Designing a minibinder for a Pseudomonas YafO family toxin

The target is a YafO family toxin from a type II toxin-antitoxin system of an unclassified Pseudomonas.

Target sequence: MQVDVHPDLESALGSDKATFVTRFCDWKKGDEFGSYFFGKNGGYRTPTLDFPQSQLMHVHLVPLHDVKQLGIWNRLSDRRSRKTSNRVLIYAERSSTQYLLIDILEEADDPHTIANMTTQEDKDMMYAYAAIANCYIESGDILIID

Starting binder sequence: RRRRFRRRFRSLLRALRKALEKFRISTNFRRAFNVLATIYAAAEYYAQNTDDPELRREFERLEREYERARREYRRRRRR

Every structure and outcome here is a computed prediction, and none comes from measurement.

Trial 1. Could Arg8→Lys give the binder a tighter hold on the target? Prediction: no, a looser hold. In the starting design, Arg8 on the binder's first helix rests against target Ile145. Lysine keeps the positive charge but lacks arginine's broad, flat tip, so shape may matter here. The variant cannot be placed reliably on the target, which leaves its contacts unknown.

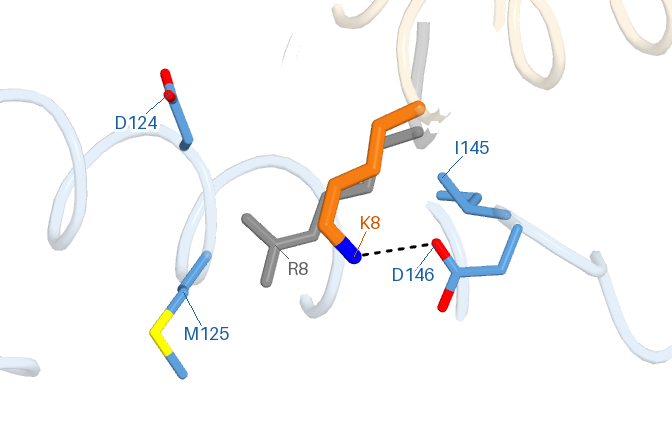
Arg8→Lys near target Asp124, Met125, Ile145 and Asp146, with the old side chain in gray, the new one in orange and target residues in blue. Each close-up shows one of several predicted models, with close polar atoms joined by dashes; a bond that most other predictions lack is treated as absent in the text.

Trial 2. What's Lys22→Gln likely to do to binding? Prediction: likely diminish it. Lys22, further along the binder's first helix, only grazes target Asp141. A neutral glutamine may give up a useful attraction to that acid, though the modelled complex is too uncertain to confirm it.

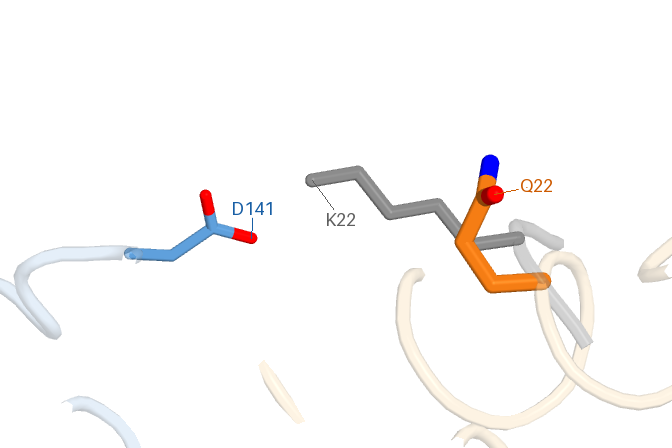
Lys22→Gln beside target Asp141.

Trial 3. After Arg8→Tyr, how well does this binder bind? Prediction: probably about as well as before. Tyrosine keeps the contact with target Ile145 and reaches target Ala128, suggesting that a flat ring can stand in for arginine. Binder Arg7 gains a hydrogen bond to the backbone of target Asp146, while binder Thr38 loses touch with target Ala131. The starting design remains the current lead.

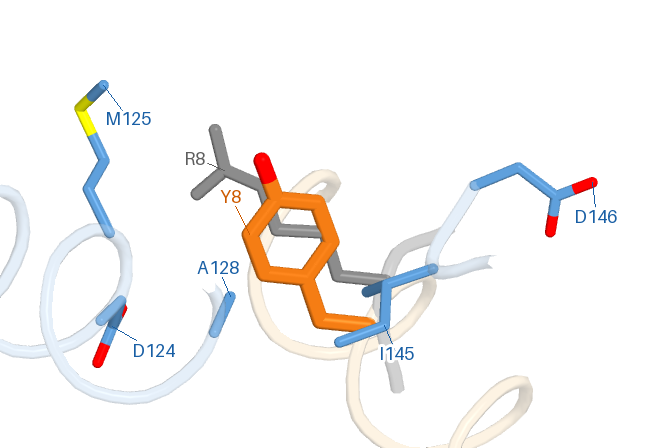
Arg8→Tyr with target Asp124, Met125, Ala128, Ile145 and Asp146.

Trial 4. Could Arg1→Ala/Ser11→Lys/Val35→Ala/Ala41→Leu tighten the hold? Prediction: no, it loosens. In the current lead, Ser11 lies against target Ile145, while the other changed residues only skim the target. With no dependable arrangement for the variant, the loss cannot be traced to any one change.

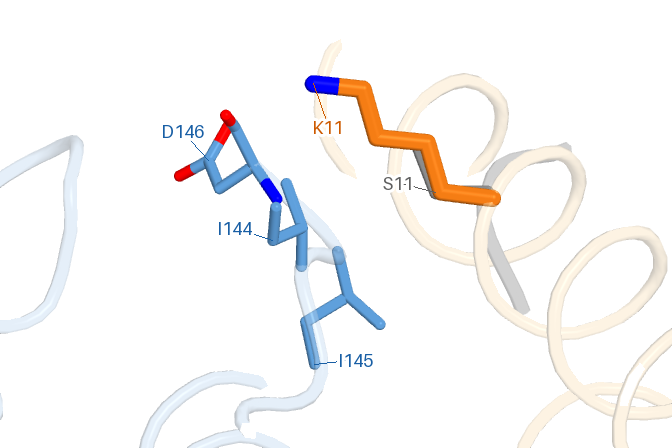
Ser11→Lys with target Ile144, Ile145 and Asp146.

Trial 5. What's Arg2→Ser likely to do to binding? Prediction: likely enhance it greatly. Neither side chain makes lasting contact from this spot in the binder's opening loop. However, neighbouring Arg1 now meets target Gln120 and forms a salt bridge with target Asp124, whose backbone also gains a hydrogen bond from binder Tyr45. A small, neutral residue may let the loop settle more favorably. This variant becomes the current lead.

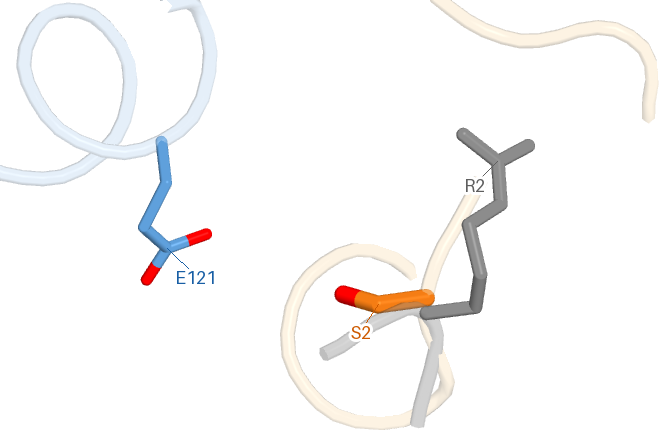
Arg2→Ser with target Glu121.

Trial 6. After Val35→Ile, how well does the binder bind? Prediction: probably less well than before. From the binder's second helix, valine brushes target Cys135, Glu138 and Ser139. The larger isoleucine presses against the latter pair, but binder Lys22 loses the salt bridge it makes to target Asp141 in the current lead. The added bulk may nudge the partners out of alignment.

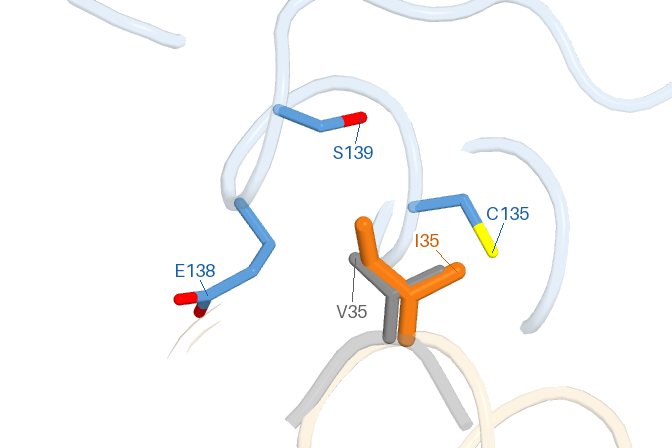
Val35→Ile with target Cys135, Glu138 and Ser139.

Trial 7. Could Arg1→Leu/Leu12→Phe/Arg14→Ala/Lys22→Arg give a tighter hold? Prediction: no, a far looser one. Binder Phe12 adds target Ala128 and Ala131 to leucine's contact with Ile145, and binder Arg22 preserves the bridge to target Asp141. But Leu1 and Ala14 forfeit the salt bridges to target Asp124 and Asp146. Hydrogen bonds also vanish from binder Tyr45 to the target's backbone and from binder Asn49 to target Gln120. Together, the polar losses may outweigh the new packing.

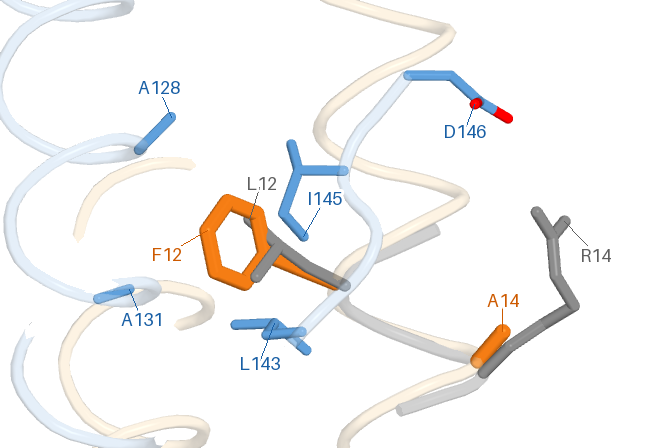
Leu12→Phe/Arg14→Ala with target Ala128, Ala131, Leu143, Ile145 and Asp146.

Trial 8. What's Arg7→Tyr likely to do to binding? Prediction: likely diminish it. Arg7, on the binder's first helix, lies against Asp146 at the tip of the target's tail. Tyrosine hardly reaches that residue, and binder Arg14 loses its salt bridge to it. A flexible, positive side chain plausibly suits this acidic chain end better than a neutral ring.

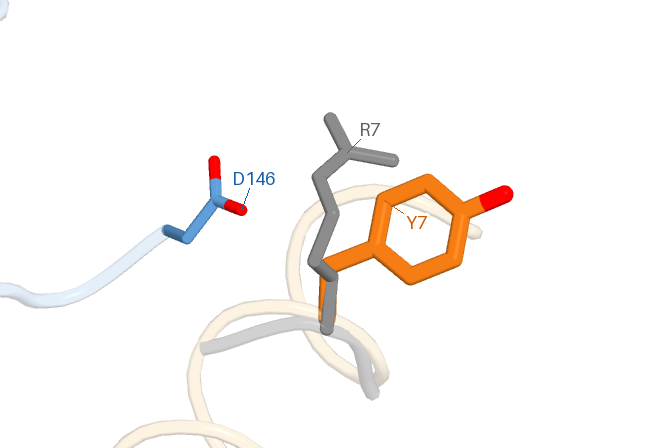
Arg7→Tyr beside target Asp146.

Trial 9. With Tyr45→His, how well does the binder bind? Prediction: probably less well. Tyr45, on the binder's second helix, nestles against target Lys123, Asp124 and Tyr127. Histidine retains that packing and a hydrogen bond to target Asp124, but drops the bonds to that residue's backbone and to target Gln120. The shorter ring probably lacks the reach, and new contacts from binder Arg31 and Ala42 do not appear to compensate.

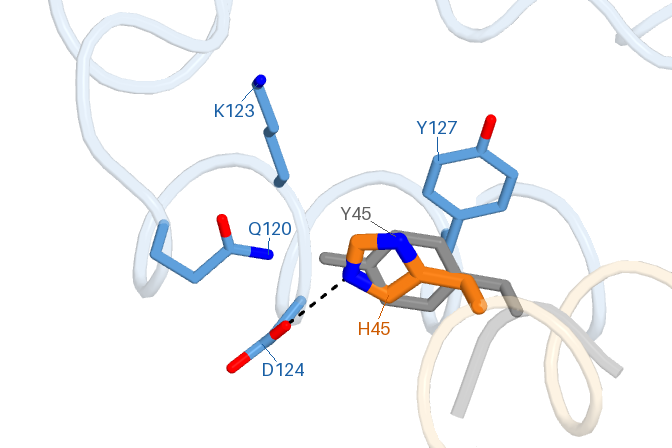
Tyr45→His with target Gln120, Lys123, Asp124 and Tyr127.

Trial 10. Could Asn49→Ser strengthen the hold? Prediction: no, it becomes much looser. Both side chains hydrogen-bond to target Gln120 from the binder's second helix. Elsewhere, binder Tyr45 loses its bond to the backbone of target Asp124, and binder Asn34 leaves target Pro52. The shorter serine may shift the helix to reach its partner, though the contacts do not fully explain so large a drop.

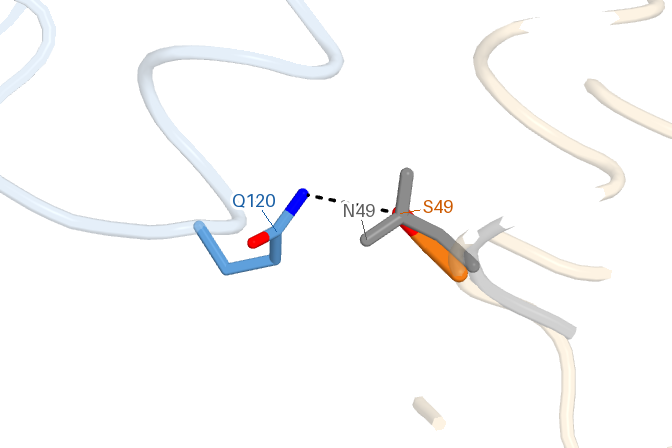
Asn49→Ser beside target Gln120.

Trial 11. What's Arg1→His/Ser11→Met/Arg31→Met/Tyr45→Phe likely to do to binding? Prediction: likely diminish it sharply. The binder gives up the arginine that pairs with target Asp124, the serine that bonds to the backbone of target Asp146, and the hydroxyl of its own Tyr45. Lost polar contacts are a reasonable suspicion, but the variant's placement is unreliable and no change is isolated.

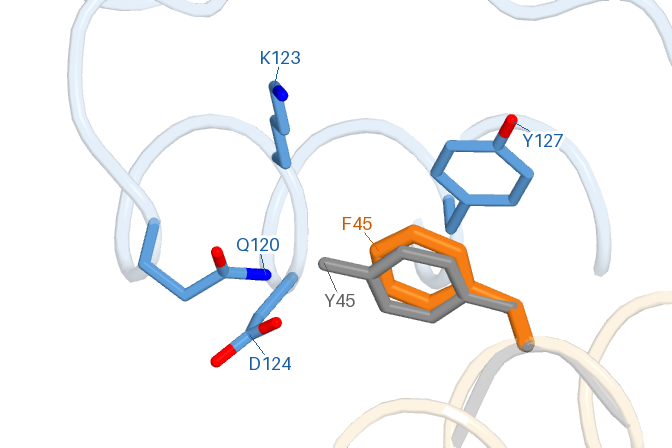
Tyr45→Phe, with the variant laid onto the earlier design's pose, beside target Gln120, Lys123, Asp124 and Tyr127.

Trial 12. After Asn34→Ile, how well does the binder bind? Prediction: probably less well than before. Asn34, on the binder's second helix, touches target Pro52 and hydrogen-bonds to target Glu138. Isoleucine still leans on the glutamate but cannot bond to it, and it loses the proline, so a polar amide seems the better match. Binder Tyr45 also loses its bond to the target's backbone.

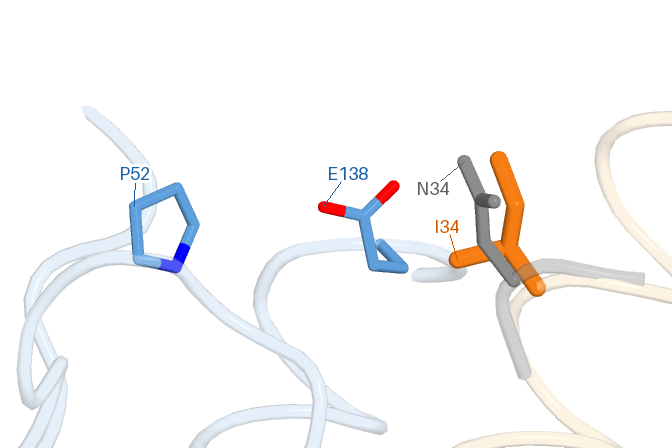
Asn34→Ile with target Pro52 and Glu138.

Trial 13. Could Ala42→Arg give the binder a tighter hold? Prediction: no, a looser hold. Ala42, on the binder's second helix, sits just within reach of target Tyr127 and Ala131. With arginine, the binder docks differently and the new side chain finds no stable partner. The original arrangement may have no room for a long, charged residue.

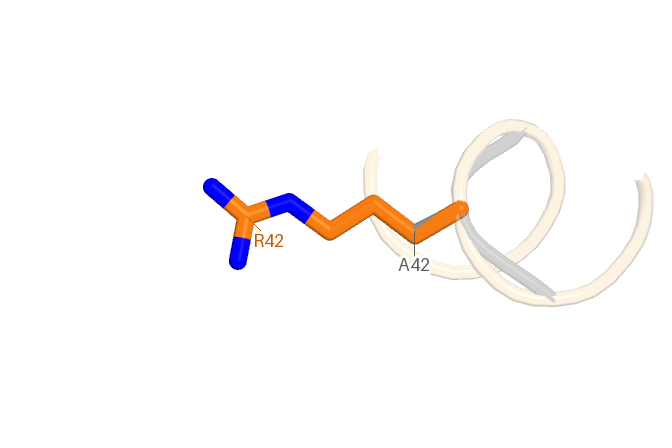
Ala42→Arg, with the old binder laid onto the new pose and no target residue near enough to draw.

Trial 14. What's Thr38→Met likely to do to binding? Prediction: likely diminish it greatly. From the middle of the binder's second helix, threonine contacts target Ala131, Asn134 and Cys135. Methionine keeps target Asn134 but trades the others for Phe51 and Glu138, while binder Tyr45 loses its bond to the backbone of target Asp124. The long, flexible side chain may seat the helix poorly.

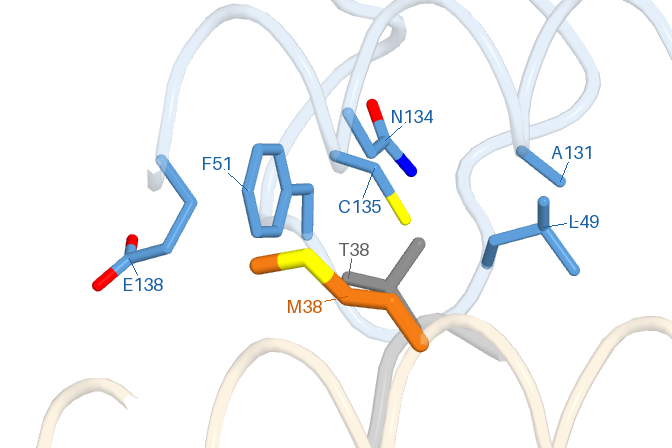
Thr38→Met with target Leu49, Phe51, Ala131, Asn134, Cys135 and Glu138.

Trial 15. After Thr38→Ile, how well does the binder bind? Prediction: probably far better than before. On the target, isoleucine gives up Ala131, keeps Asn134 and Cys135, and adds Asp50, Phe51 and Glu138. Like threonine and unlike methionine, it branches next to the backbone, which may preserve the fit while adding nonpolar surface. Binder Arg31 also loses its close approach to the like-charged target Arg94, though binder Asn34 leaves target Pro52. This is the new current lead.

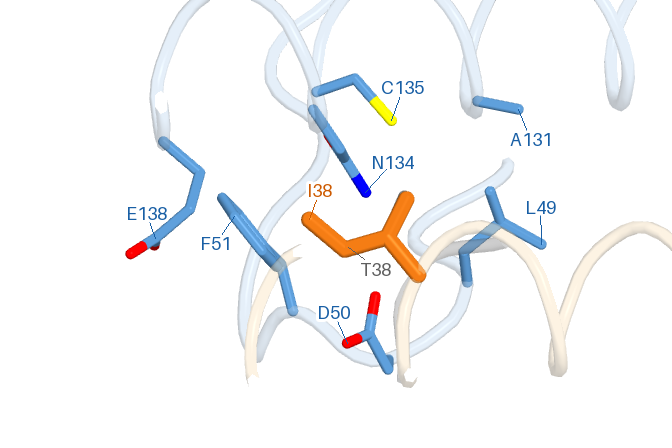
Thr38→Ile with target Leu49, Asp50, Phe51, Ala131, Asn134, Cys135 and Glu138.

Trial 16. Could Arg8→Trp/Lys22→Tyr/Ala42→Ile/Tyr46→Met tighten the hold? Prediction: no, it becomes far looser. These changes remove the salt bridge to target Asp141, replace a tyrosine bonded to the backbone of target Asp124, and add bulk near target Ile145 and Leu49. Any of them could contribute, and the variant has no trustworthy binding position from which to judge.

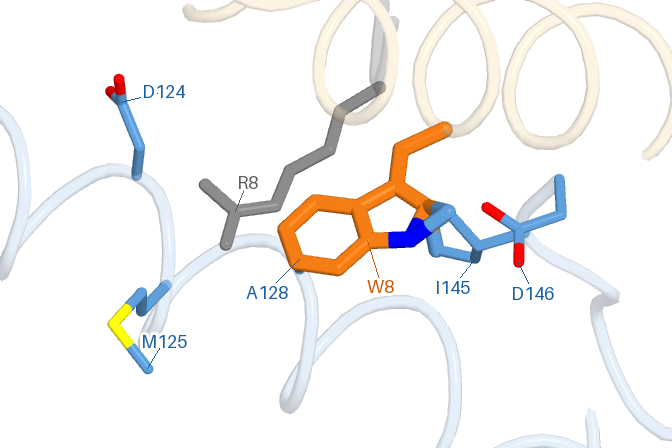
Arg8→Trp with target Asp124, Met125, Ala128, Ile145 and Asp146.

Trial 17. What's Leu16→Phe/Phe23→Tyr/Arg30→Gln/Arg31→Gln likely to do to binding? Prediction: likely enhance it. Binder positions 16, 23 and 30 have no sustained target contact before or after. Gln31 keeps arginine's contact with target Ser139, and also rests on target Glu138 and bonds to its backbone. That may help, although the changes share the credit. The gain comes despite binder Glu44 approaching the like-charged target Asp50, and all four changes enter the current lead.

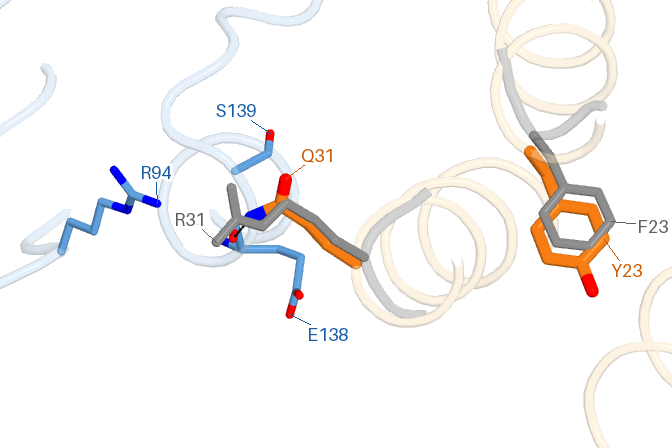
Arg31→Gln/Phe23→Tyr with target Arg94, Glu138 and Ser139.

Trial 18. After Ile38→Thr/Ala41→Val/Tyr45→His/Arg71→Ala, how well does the binder bind? Prediction: probably far less well. Binder Thr38 regains target Ala131 but loses Phe51 and Glu138, and binder His45 lacks the bonds to target Gln120 and the Asp124 backbone. Binder Val41 picks up target Phe51, while position 71, on the third helix, stays clear of the interface. Earlier trials make the changes at 38 and 45 the likeliest causes.

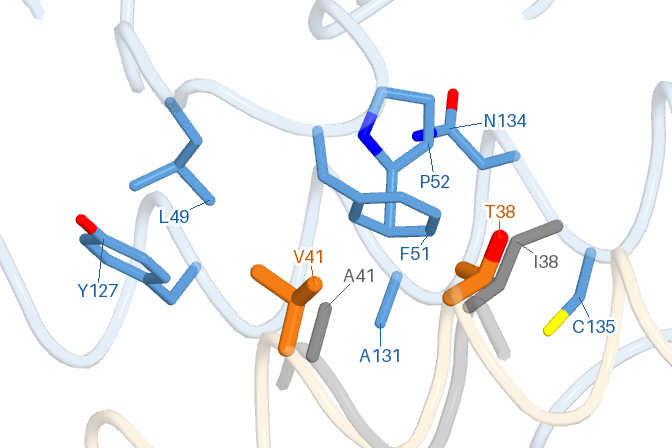
Ile38→Thr/Ala41→Val with target Leu49, Phe51, Pro52, Tyr127, Ala131, Asn134 and Cys135.

Trial 19. Could Arg14→Gln give the binder a tighter hold? Prediction: no, the hold stays similar. The binder's first helix loses its salt bridge to target Asp146, while binder Arg4 gains one to target Glu121. Either the new bridge compensates or the old one contributes little. The change is not kept.

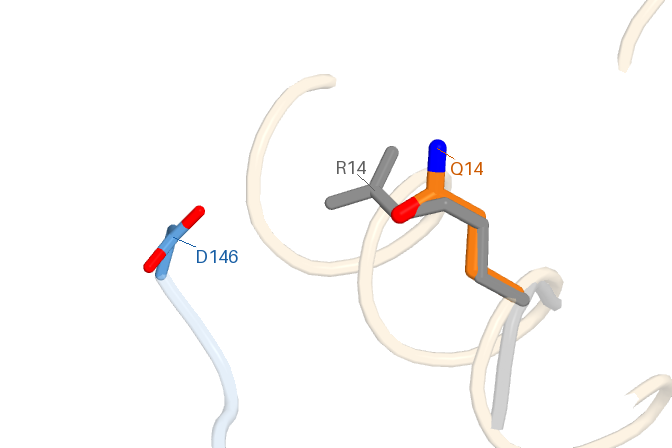
Arg14→Gln beside target Asp146.

The best design overall comes from trial 17. It carries Arg2→Ser/Leu16→Phe/Phe23→Tyr/Arg30→Gln/Arg31→Gln/Thr38→Ile, has a confidently modelled interface, and is predicted to bind far better than the starting design.

Final binder sequence: RSRRFRRRFRSLLRAFRKALEKYRISTNFQQAFNVLAIIYAAAEYYAQNTDDPELRREFERLEREYERARREYRRRRRR

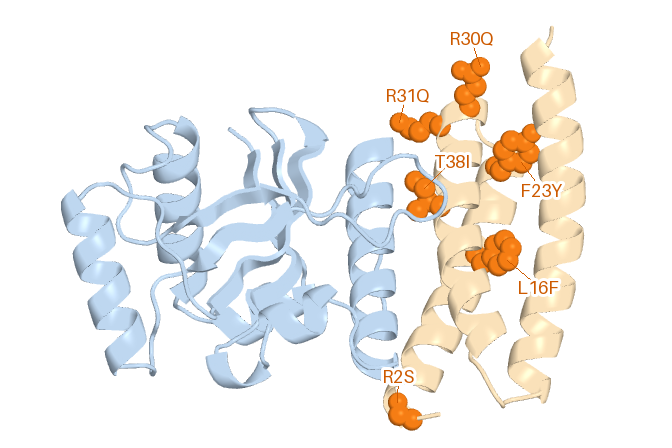
The whole final complex, with the target in pale blue, the binder in pale orange and side chains that differ from the start as orange spheres.

So what does this target want from a binder? At the center of the binder's second helix, the predictions favor a compact, branched, nonpolar residue: Ile38, against target Phe51, Asn134, Cys135 and Glu138. On either side, they favor hydrogen-bonding side chains with enough reach. Binder Tyr45 and Asn49 serve the patch around target Gln120 and Asp124, while binder Asn34 serves target Glu138. Binder Gln31 joins it, though its support comes only from a combined change.

In the binder's opening loop, the predictions favor serine at position 2, with Arg1 pairing with target Asp124. Along the first helix, they favor positive residues at 7 and 22, facing target Asp146 and Asp141. Binder position 8 accepts arginine or tyrosine against target Ile145, and the charge at 14 appears dispensable. Binder Phe5, Leu12 and Ile39 add packing, but none is tested alone.

The predictions argue against extra bulk at binder position 35, arginine at 42, methionine at 38, lysine at 8, a nonpolar replacement at 34, and shorter side chains at 45 or 49. They also suggest checking the whole interface after each change, since several variants expected to bind more weakly gain local packing while losing a hydrogen bond or salt bridge elsewhere.